# Nanobody variants against an Acinetobacter DUF2750 domain-containing protein

The target is a DUF2750 domain-containing protein from Acinetobacter.

Target sequence: MLILGKLKNNHTFWNVDYMEVTLDQVRSVFEDVRQNRMTREEASVWAFSVISASDNDSLTLIPNEKKDKVWKGIEFLGGIDLIGIPDGYLFNEEDIIIAMTELI

Starting nanobody, numbered sequentially along the chain: EVQLVESGGGLVQPGGSLTLSCAASGFTGRLVVMAWYRQAPGKKRELVAGVLQNARTKYMDSVKGRFTISRDNAKNSVYLQMNSLRAEDTAVYYCAAYVRLSSGGVPNYWGQGTLVTVSS

Modelled complex:
């Protein structure tokens, strides 16, 4: 069992990644998307990596008292690149701002 | 195999109501978003309403206040309550799901559609 969350598993020994995600990191990803420093697709890929860690019981959300906010942000980012016909994303820029407000 | 099955479409008079249902089966992962889209003849498919796992919702402006989306996570089902229906709501309505089936990807799934006709 890999019990040290600050060390990545040896991929030949055990294929489990321990991940810590902070509220500040989630806020940074939101801002990076808003500022075009990160694509929506890149943000979604990162969010699904966090979701995968959660599914494998290998995720810690920091700080614990705000873990629900952290998780809500991750869920939104997982769907941020969804297409909402006719030629745009499901969530527009206003939706992103509203989601950031809820993370405060 | 993931399947989405819509039901509840039909013919209704303006001002009437319908409830659409969509059930997902064959799912072995986590649904991130479930949504209803619609496509009227000669138009592009458009989002009507979407709901996240945590019940956050989104509606297109023209249906706000008239339509309500809800989901039952235990049944992997989503519902669309449509009230005060108008002729412009006439369309084929599609259920859609964005799912996580395993590490490494989220395929998009669509139902076959259910026709809603609002006759004026």
């Amino acid at each position: 069992m890999l019990i040290l969350g600050k060390l990545k598993n040896n991929h030949t020994f055990w294929n489990v990644d321990y991940m810590e995600v902070t509220l500040d990191q989630v806020r940074s990803v939101f801002e990076d998307v808003r500022q075009n420093r990160m694509t929506r697709e890149e943000a979604s890929v990162w969010a699904f990596s966090v979701i995968s860690a959660s599914d494998n019981d290998s995720l810690t959300l920091i700080p614990n008292e705000k873990k629900d906010k952290v998780w809500k942000g991750i869920e939104f980012l997982g769907g941020i690149d969804l297409i909402g016909i006719p030629d745009g994303y499901l969530f527009n820029e206003e939706d992103i701002i509203i989601a950031m407000t809820e993370l405060i | 195999e993931v399947q989405l099955v819509e039901s509840g479409g039909g013919l209704v008079q303006p001002g009437g109501s319908l409830t659409l249902s969509c059930a997902a089966s064959g799912f072995t992962g986590r649904l991130v978003v479930m949504a209803w889209y619609r496509q009227a003849p000669g138009k592009k498919r458009e989002l009507v309403a979407g709901v996240l796992q945590n019940a956050r919702t989104k509606y297109m402006d023209s249906v706000k206040g008239r339509f309500t989306i809800s989901r039952d996570n235990a049944k992997n089902s989503v519902y669309l309550q449509m009230n005060s229906l108008r002729a412009e709501d006439t369309a084929v309505y599609y259920c859609a799901a964005y799912v996580r089936l395993s590490s490494g990807g989220v395929p998009n799934y669509w139902g076959q559609g259910t026709l809603v006709t609002v006759s004026s």

Every structure and outcome here is computed, and none is measured.

## CDR2 and the target's helices

The binder's Ala55 has no lasting contact with the target. After A55V, does binding go down? No, it is predicted to go up, and this variant becomes the parent sequence, on which further substitutions are made. Val55 rests against the target's Lys72, Glu75, Phe76 and Leu103, so its two extra methyl groups probably cover surface that alanine cannot reach.

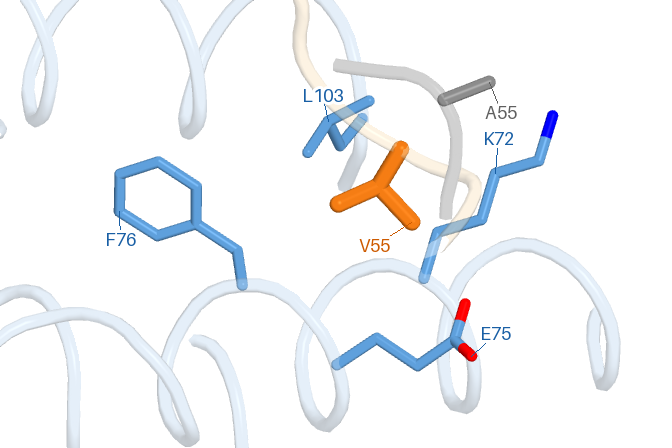
A55V near the target's Lys72, Glu75, Phe76 and Leu103, with the old side chain overlaid in gray, the new one in orange and target residues in blue. These views use one predicted model apiece and draw its polar contacts as dashes; the description keeps to bonds found in a majority of the models.

Next door, the binder's Arg56 touches the target's Phe76 and Ile98 and forms a salt bridge with Asp95. Does R56F help or harm binding? It helps greatly in the prediction and is carried forward. Phe56 sits among the target's Phe76, Phe91, Asp95, Ile98 and Ala99. This mostly nonpolar pocket seems to suit an aromatic ring well enough to outweigh the lost salt bridge.

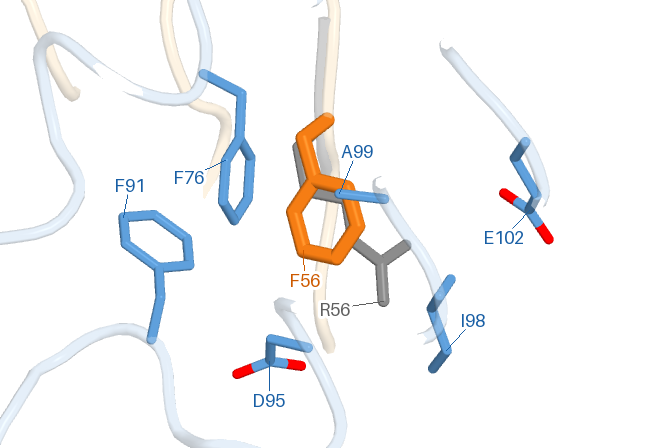
R56F among the target's Phe76, Phe91, Asp95, Ile98, Ala99 and Glu102.

## CDR3 and the target's loop

The binder's Asn108 does not consistently touch the target. What does N108L do to binding? It enhances predicted binding and joins the parent sequence. Leu108 meets the target's Ile85, and the binder's Tyr98 gains a hydrogen bond to the backbone of the target's Ile83. These gains may more than repay the polar contacts that the binder's Arg100 loses with the target's Gly78 and Asp81.

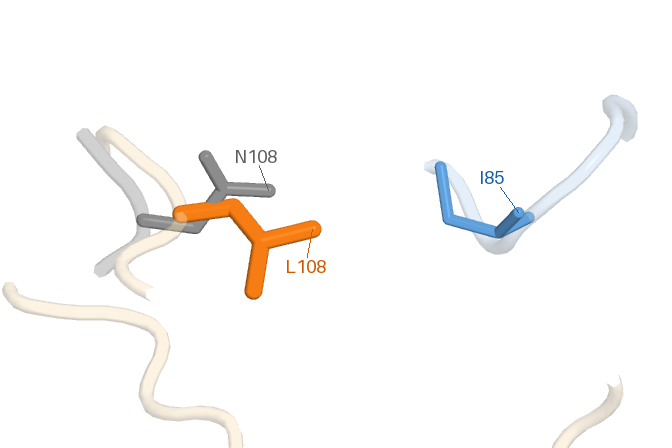
N108L beside the target's Ile85.

## CDR2 around the target's Glu75 and Phe76

The binder's Gln53 leans on the target's Glu75 and hydrogen-bonds to its backbone. Would swapping the parent sequence for the Q53S variant improve binding? No, the predicted change is a lateral one, and Gln53 stays. Serine also touches and hydrogen-bonds to Glu75, which suggests that a shorter polar side chain can do similar work.

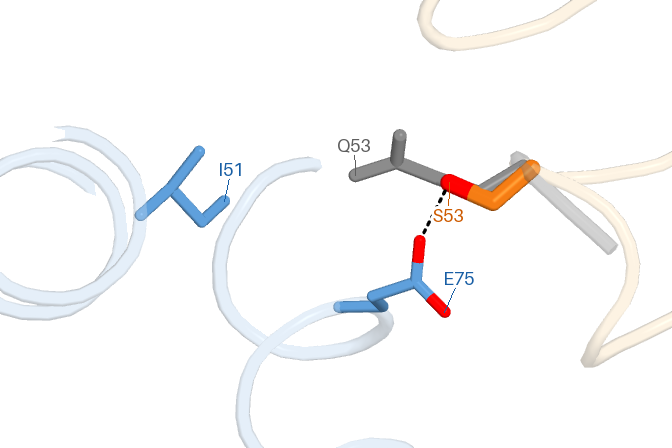
Q53S near the target's Ile51 and Glu75.

The binder's Phe56 contacts the pocket that includes the target's Phe76, Phe91 and Ile98. Would F56G count as an affinity-maturing change? No, it erodes predicted affinity and is set aside. Glycine has no side chain to fill the pocket, and a new hydrogen bond from the binder's Asn54 to the target's Glu75 apparently cannot compensate.

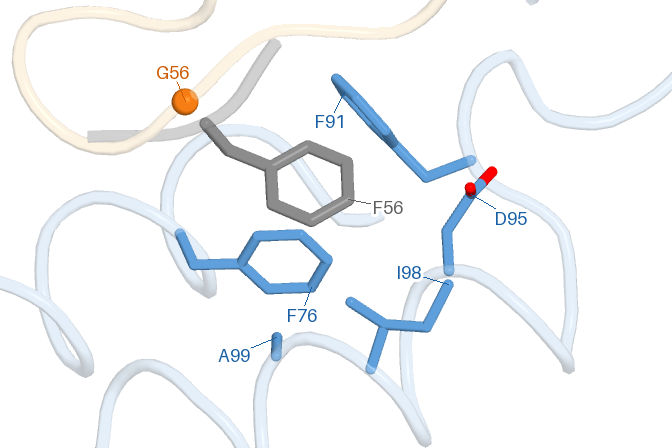
F56G with the target's Phe76, Phe91, Asp95, Ile98 and Ala99.

## The surface around the target's Leu82, Leu90 and Phe91

The binder's Tyr98 lies against the target's Leu82 and Leu90 while hydrogen-bonding to the Ile83 backbone. After Y98S, does binding fall? Yes, it is predicted to fall steeply, so Tyr98 stays. Ser98 retains only the Leu82 contact, and the binder's Leu108 parts from the target's Ile85. Serine has a hydroxyl too, but probably lacks both the reach for that bond and the bulk to cover the leucines.

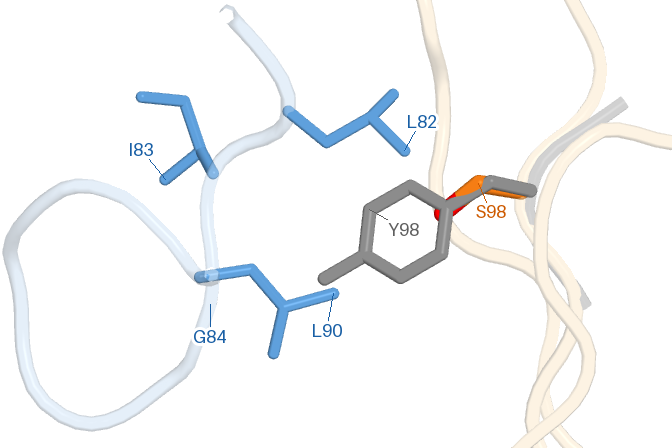
Y98S beside the target's Leu82, Ile83, Gly84 and Leu90.

Does Y98I, which replaces the same tyrosine with a branched hydrocarbon, help or harm? It harms predicted binding, though less severely than serine, and is not kept. Ile98 also reaches only the target's Leu82, while the binder's Val33 and Leu47 lose contacts nearby. Hydrophobicity alone seems a poor replacement for the ring and its hydrogen bond.

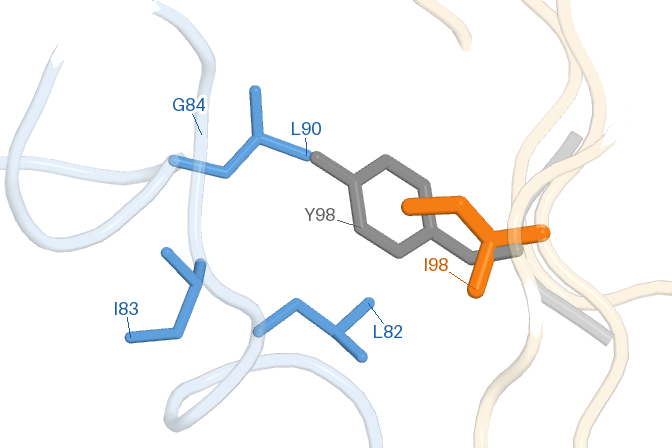
Y98I beside the target's Leu82, Ile83, Gly84 and Leu90.

In CDR1, the binder's Val33 touches the target's Leu82, Leu90 and Phe91. What does V33F do to binding? It leaves computed binding about the same, and valine remains. The ring meets the same partners, but the binder's Leu47 and Tyr98 lose touch with the target's Leu90, so the added bulk may simply trade one contact for another.

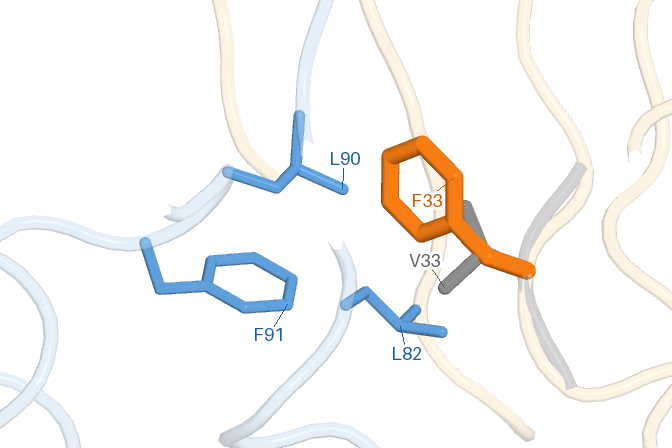
V33F facing the target's Leu82, Leu90 and Phe91.

V33I adds just one carbon to the valine on that patch. Would this variant improve on the parent sequence? No, it is a predicted setback and is dropped. Ile33 keeps valine's partners, while contacts shift elsewhere, including loss of the bond from the binder's Gln53 to the target's Glu75. The contacts do not clearly explain why isoleucine fares worse than the larger phenylalanine.

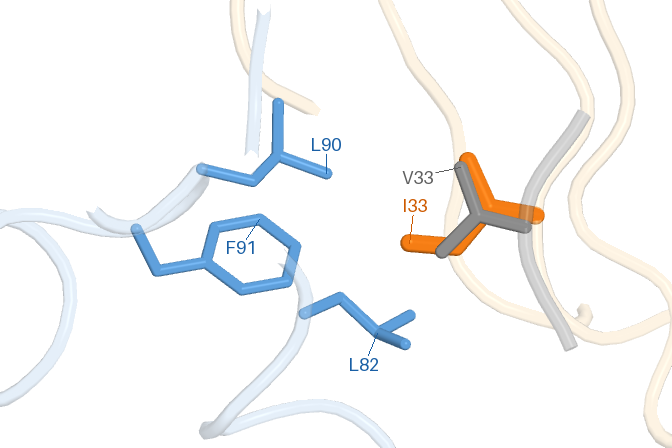
V33I facing the target's Leu82, Leu90 and Phe91.

The binder's Phe56 spans from the target's Phe76 and Phe91 to Asp95, Ile98 and Ala99. Would F56L mature affinity? No, modelled affinity declines, and phenylalanine is retained. Leu56 touches only the target's Phe76 and Phe91. Together with the glycine result, this suggests that the pocket needs a side chain broad enough to reach across it.

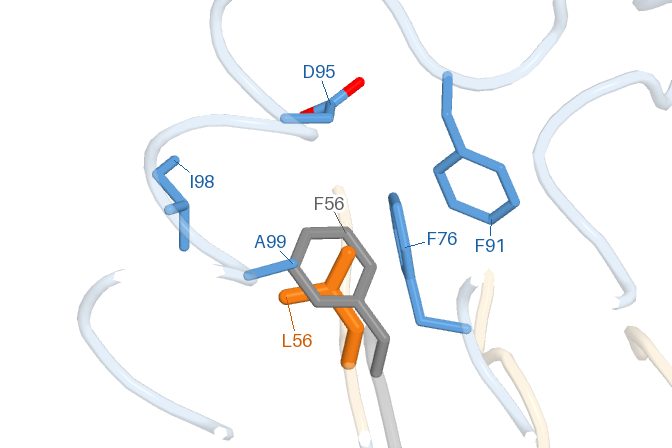
F56L with the target's Phe76, Phe91, Asp95, Ile98 and Ala99.

V33W puts the largest side chain where the binder's valine meets the target's Leu82, Leu90 and Phe91. Does binding go down? No, it is predicted to stay level, and the parent sequence is unchanged. Like phenylalanine, tryptophan keeps these partners while the binder's Leu47 and Tyr98 lose the target's Leu90, plausibly another even trade.

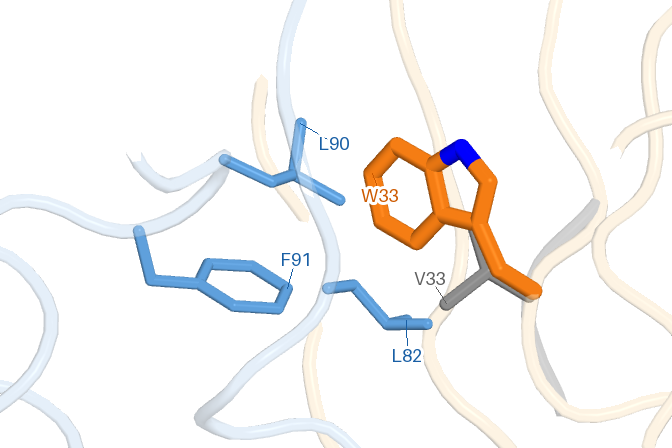
V33W facing the target's Leu82, Leu90 and Phe91.

## Along CDR3 and the end of CDR2

In the current parent sequence, Arg100 contacts only the target's Phe48. Does R100N help or harm binding? Neither, really, according to the prediction, so arginine stays. Asn100 also touches the target's Phe48, suggesting that this contact needs neither a long side chain nor a positive charge.

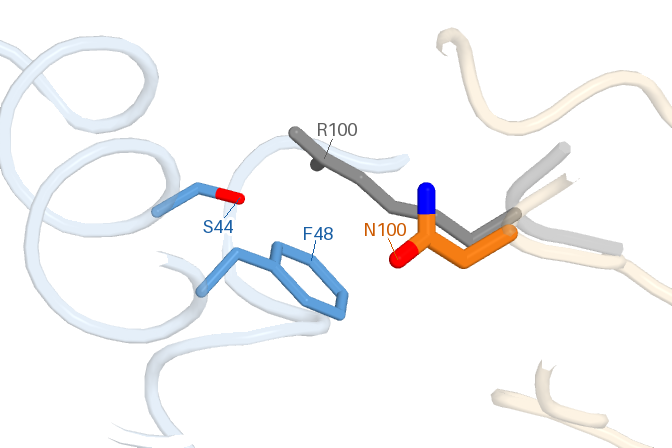
R100N near the target's Ser44 and Phe48.

The binder's Pro107 makes no persistent contact with the target. What does P107D do to binding? It strengthens predicted binding and enters the parent sequence. Asp107 has no stable target partner either, but the binder's Arg100 regains a hydrogen bond to the target's Gly78 backbone and a salt bridge with Asp81, while the binder's Gln53 loses its hydrogen bond. An indirect effect on loop shape is possible. However, the same Arg100 contacts appear with Y98S and V33F, so they do not guarantee a gain.

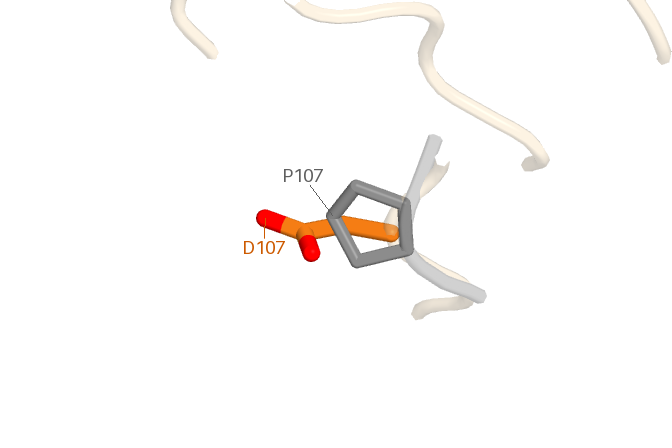
P107D, with no target residue near enough to be drawn.

The binder's Lys58 hydrogen-bonds to the backbone of the target's Leu90 and forms a salt bridge with Asp95. Would switching to the K58L variant improve binding? No, it is predicted to be a sideways move and is not adopted. Leu58 gives up both polar interactions and settles against the target's Phe91, so nonpolar packing may roughly make up the loss.

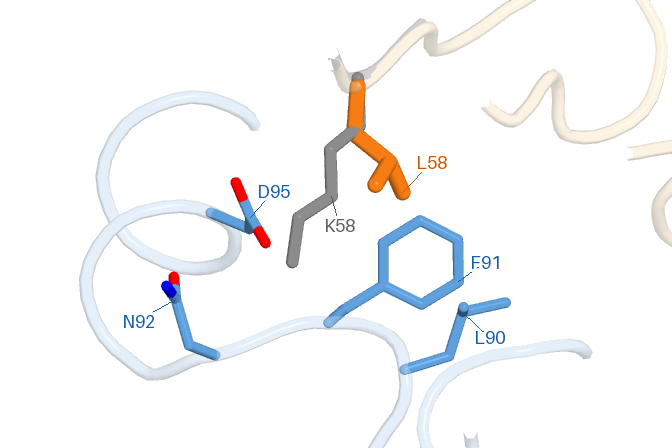
K58L near the target's Leu90, Phe91, Asn92 and Asp95.

The binder's Leu101 has no regular partner on the target. Is L101G an affinity-maturing change? No, computed affinity stays flat, and leucine remains. Gly101 only grazes the target's Phe48, and the deleted side chain probably has little interface role to lose.

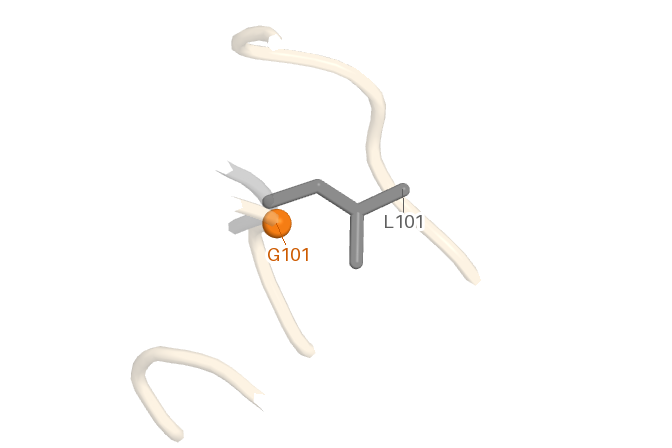
L101G, with no target residue near enough to be drawn.

With Asp107 in the parent sequence, Tyr98 still touches the target's Leu82 and Leu90 and bonds to the Ile83 backbone. After Y98I in this setting, does binding drop? Yes, it is again predicted to drop, and tyrosine stays. Ile98 keeps only the target's Leu82, and the binder's Val33 and Leu47 again lose contacts. The repeat suggests that tyrosine also supports its neighbours' packing.

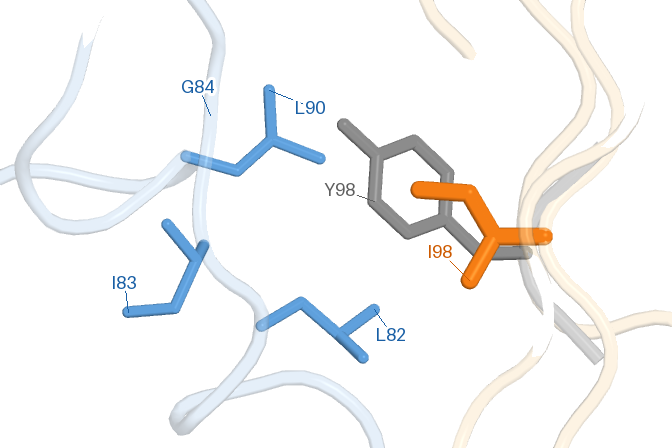
Y98I beside the target's Leu82, Ile83, Gly84 and Leu90.

## The interface as a whole

The best design overall is A55V/R56F/P107D/N108L. It is predicted to bind far better than the start, and its interface is modelled with confidence.

Its sequence is: EVQLVESGGGLVQPGGSLTLSCAASGFTGRLVVMAWYRQAPGKKRELVAGVLQNVFTKYMDSVKGRFTISRDNAKNSVYLQMNSLRAEDTAVYYCAAYVRLSSGGVDLYWGQGTLVTVSS

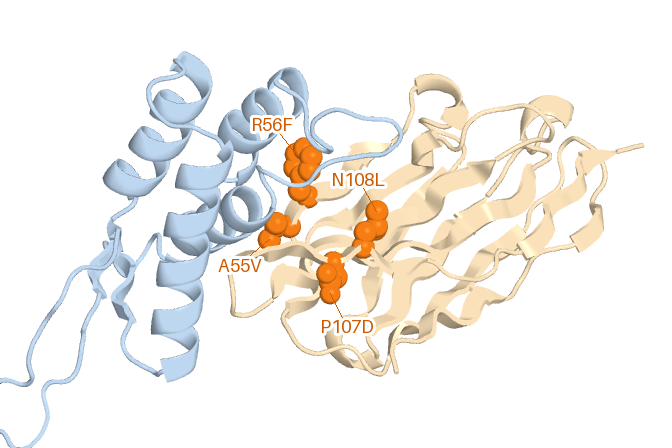
The final complex, with the target in pale blue, the binder in pale orange and the side chains that differ from the start as orange spheres.

The predictions favor a binder with two aromatic anchors. Phe56 fills the pocket lined by the target's Phe76, Phe91, Ile98 and Ala99, while Tyr98 covers the target's Leu82 and Leu90 and bonds to the Ile83 backbone. Nonpolar side chains extend this core, with the binder's Val55 against the target's Lys72 and Glu75, and the binder's Leu108 against the target's Ile85. Aspartate is favored over proline at binder position 107, for uncertain reasons.

The binder tolerates serine at 53, leucine at 58, asparagine at 100, glycine at 101, and phenylalanine or tryptophan at 33, each tested singly and without predicted gain. The predictions argue against isoleucine at 33, arginine at 56 and, above all, replacing either aromatic anchor with a smaller side chain, even a hydrophobic one.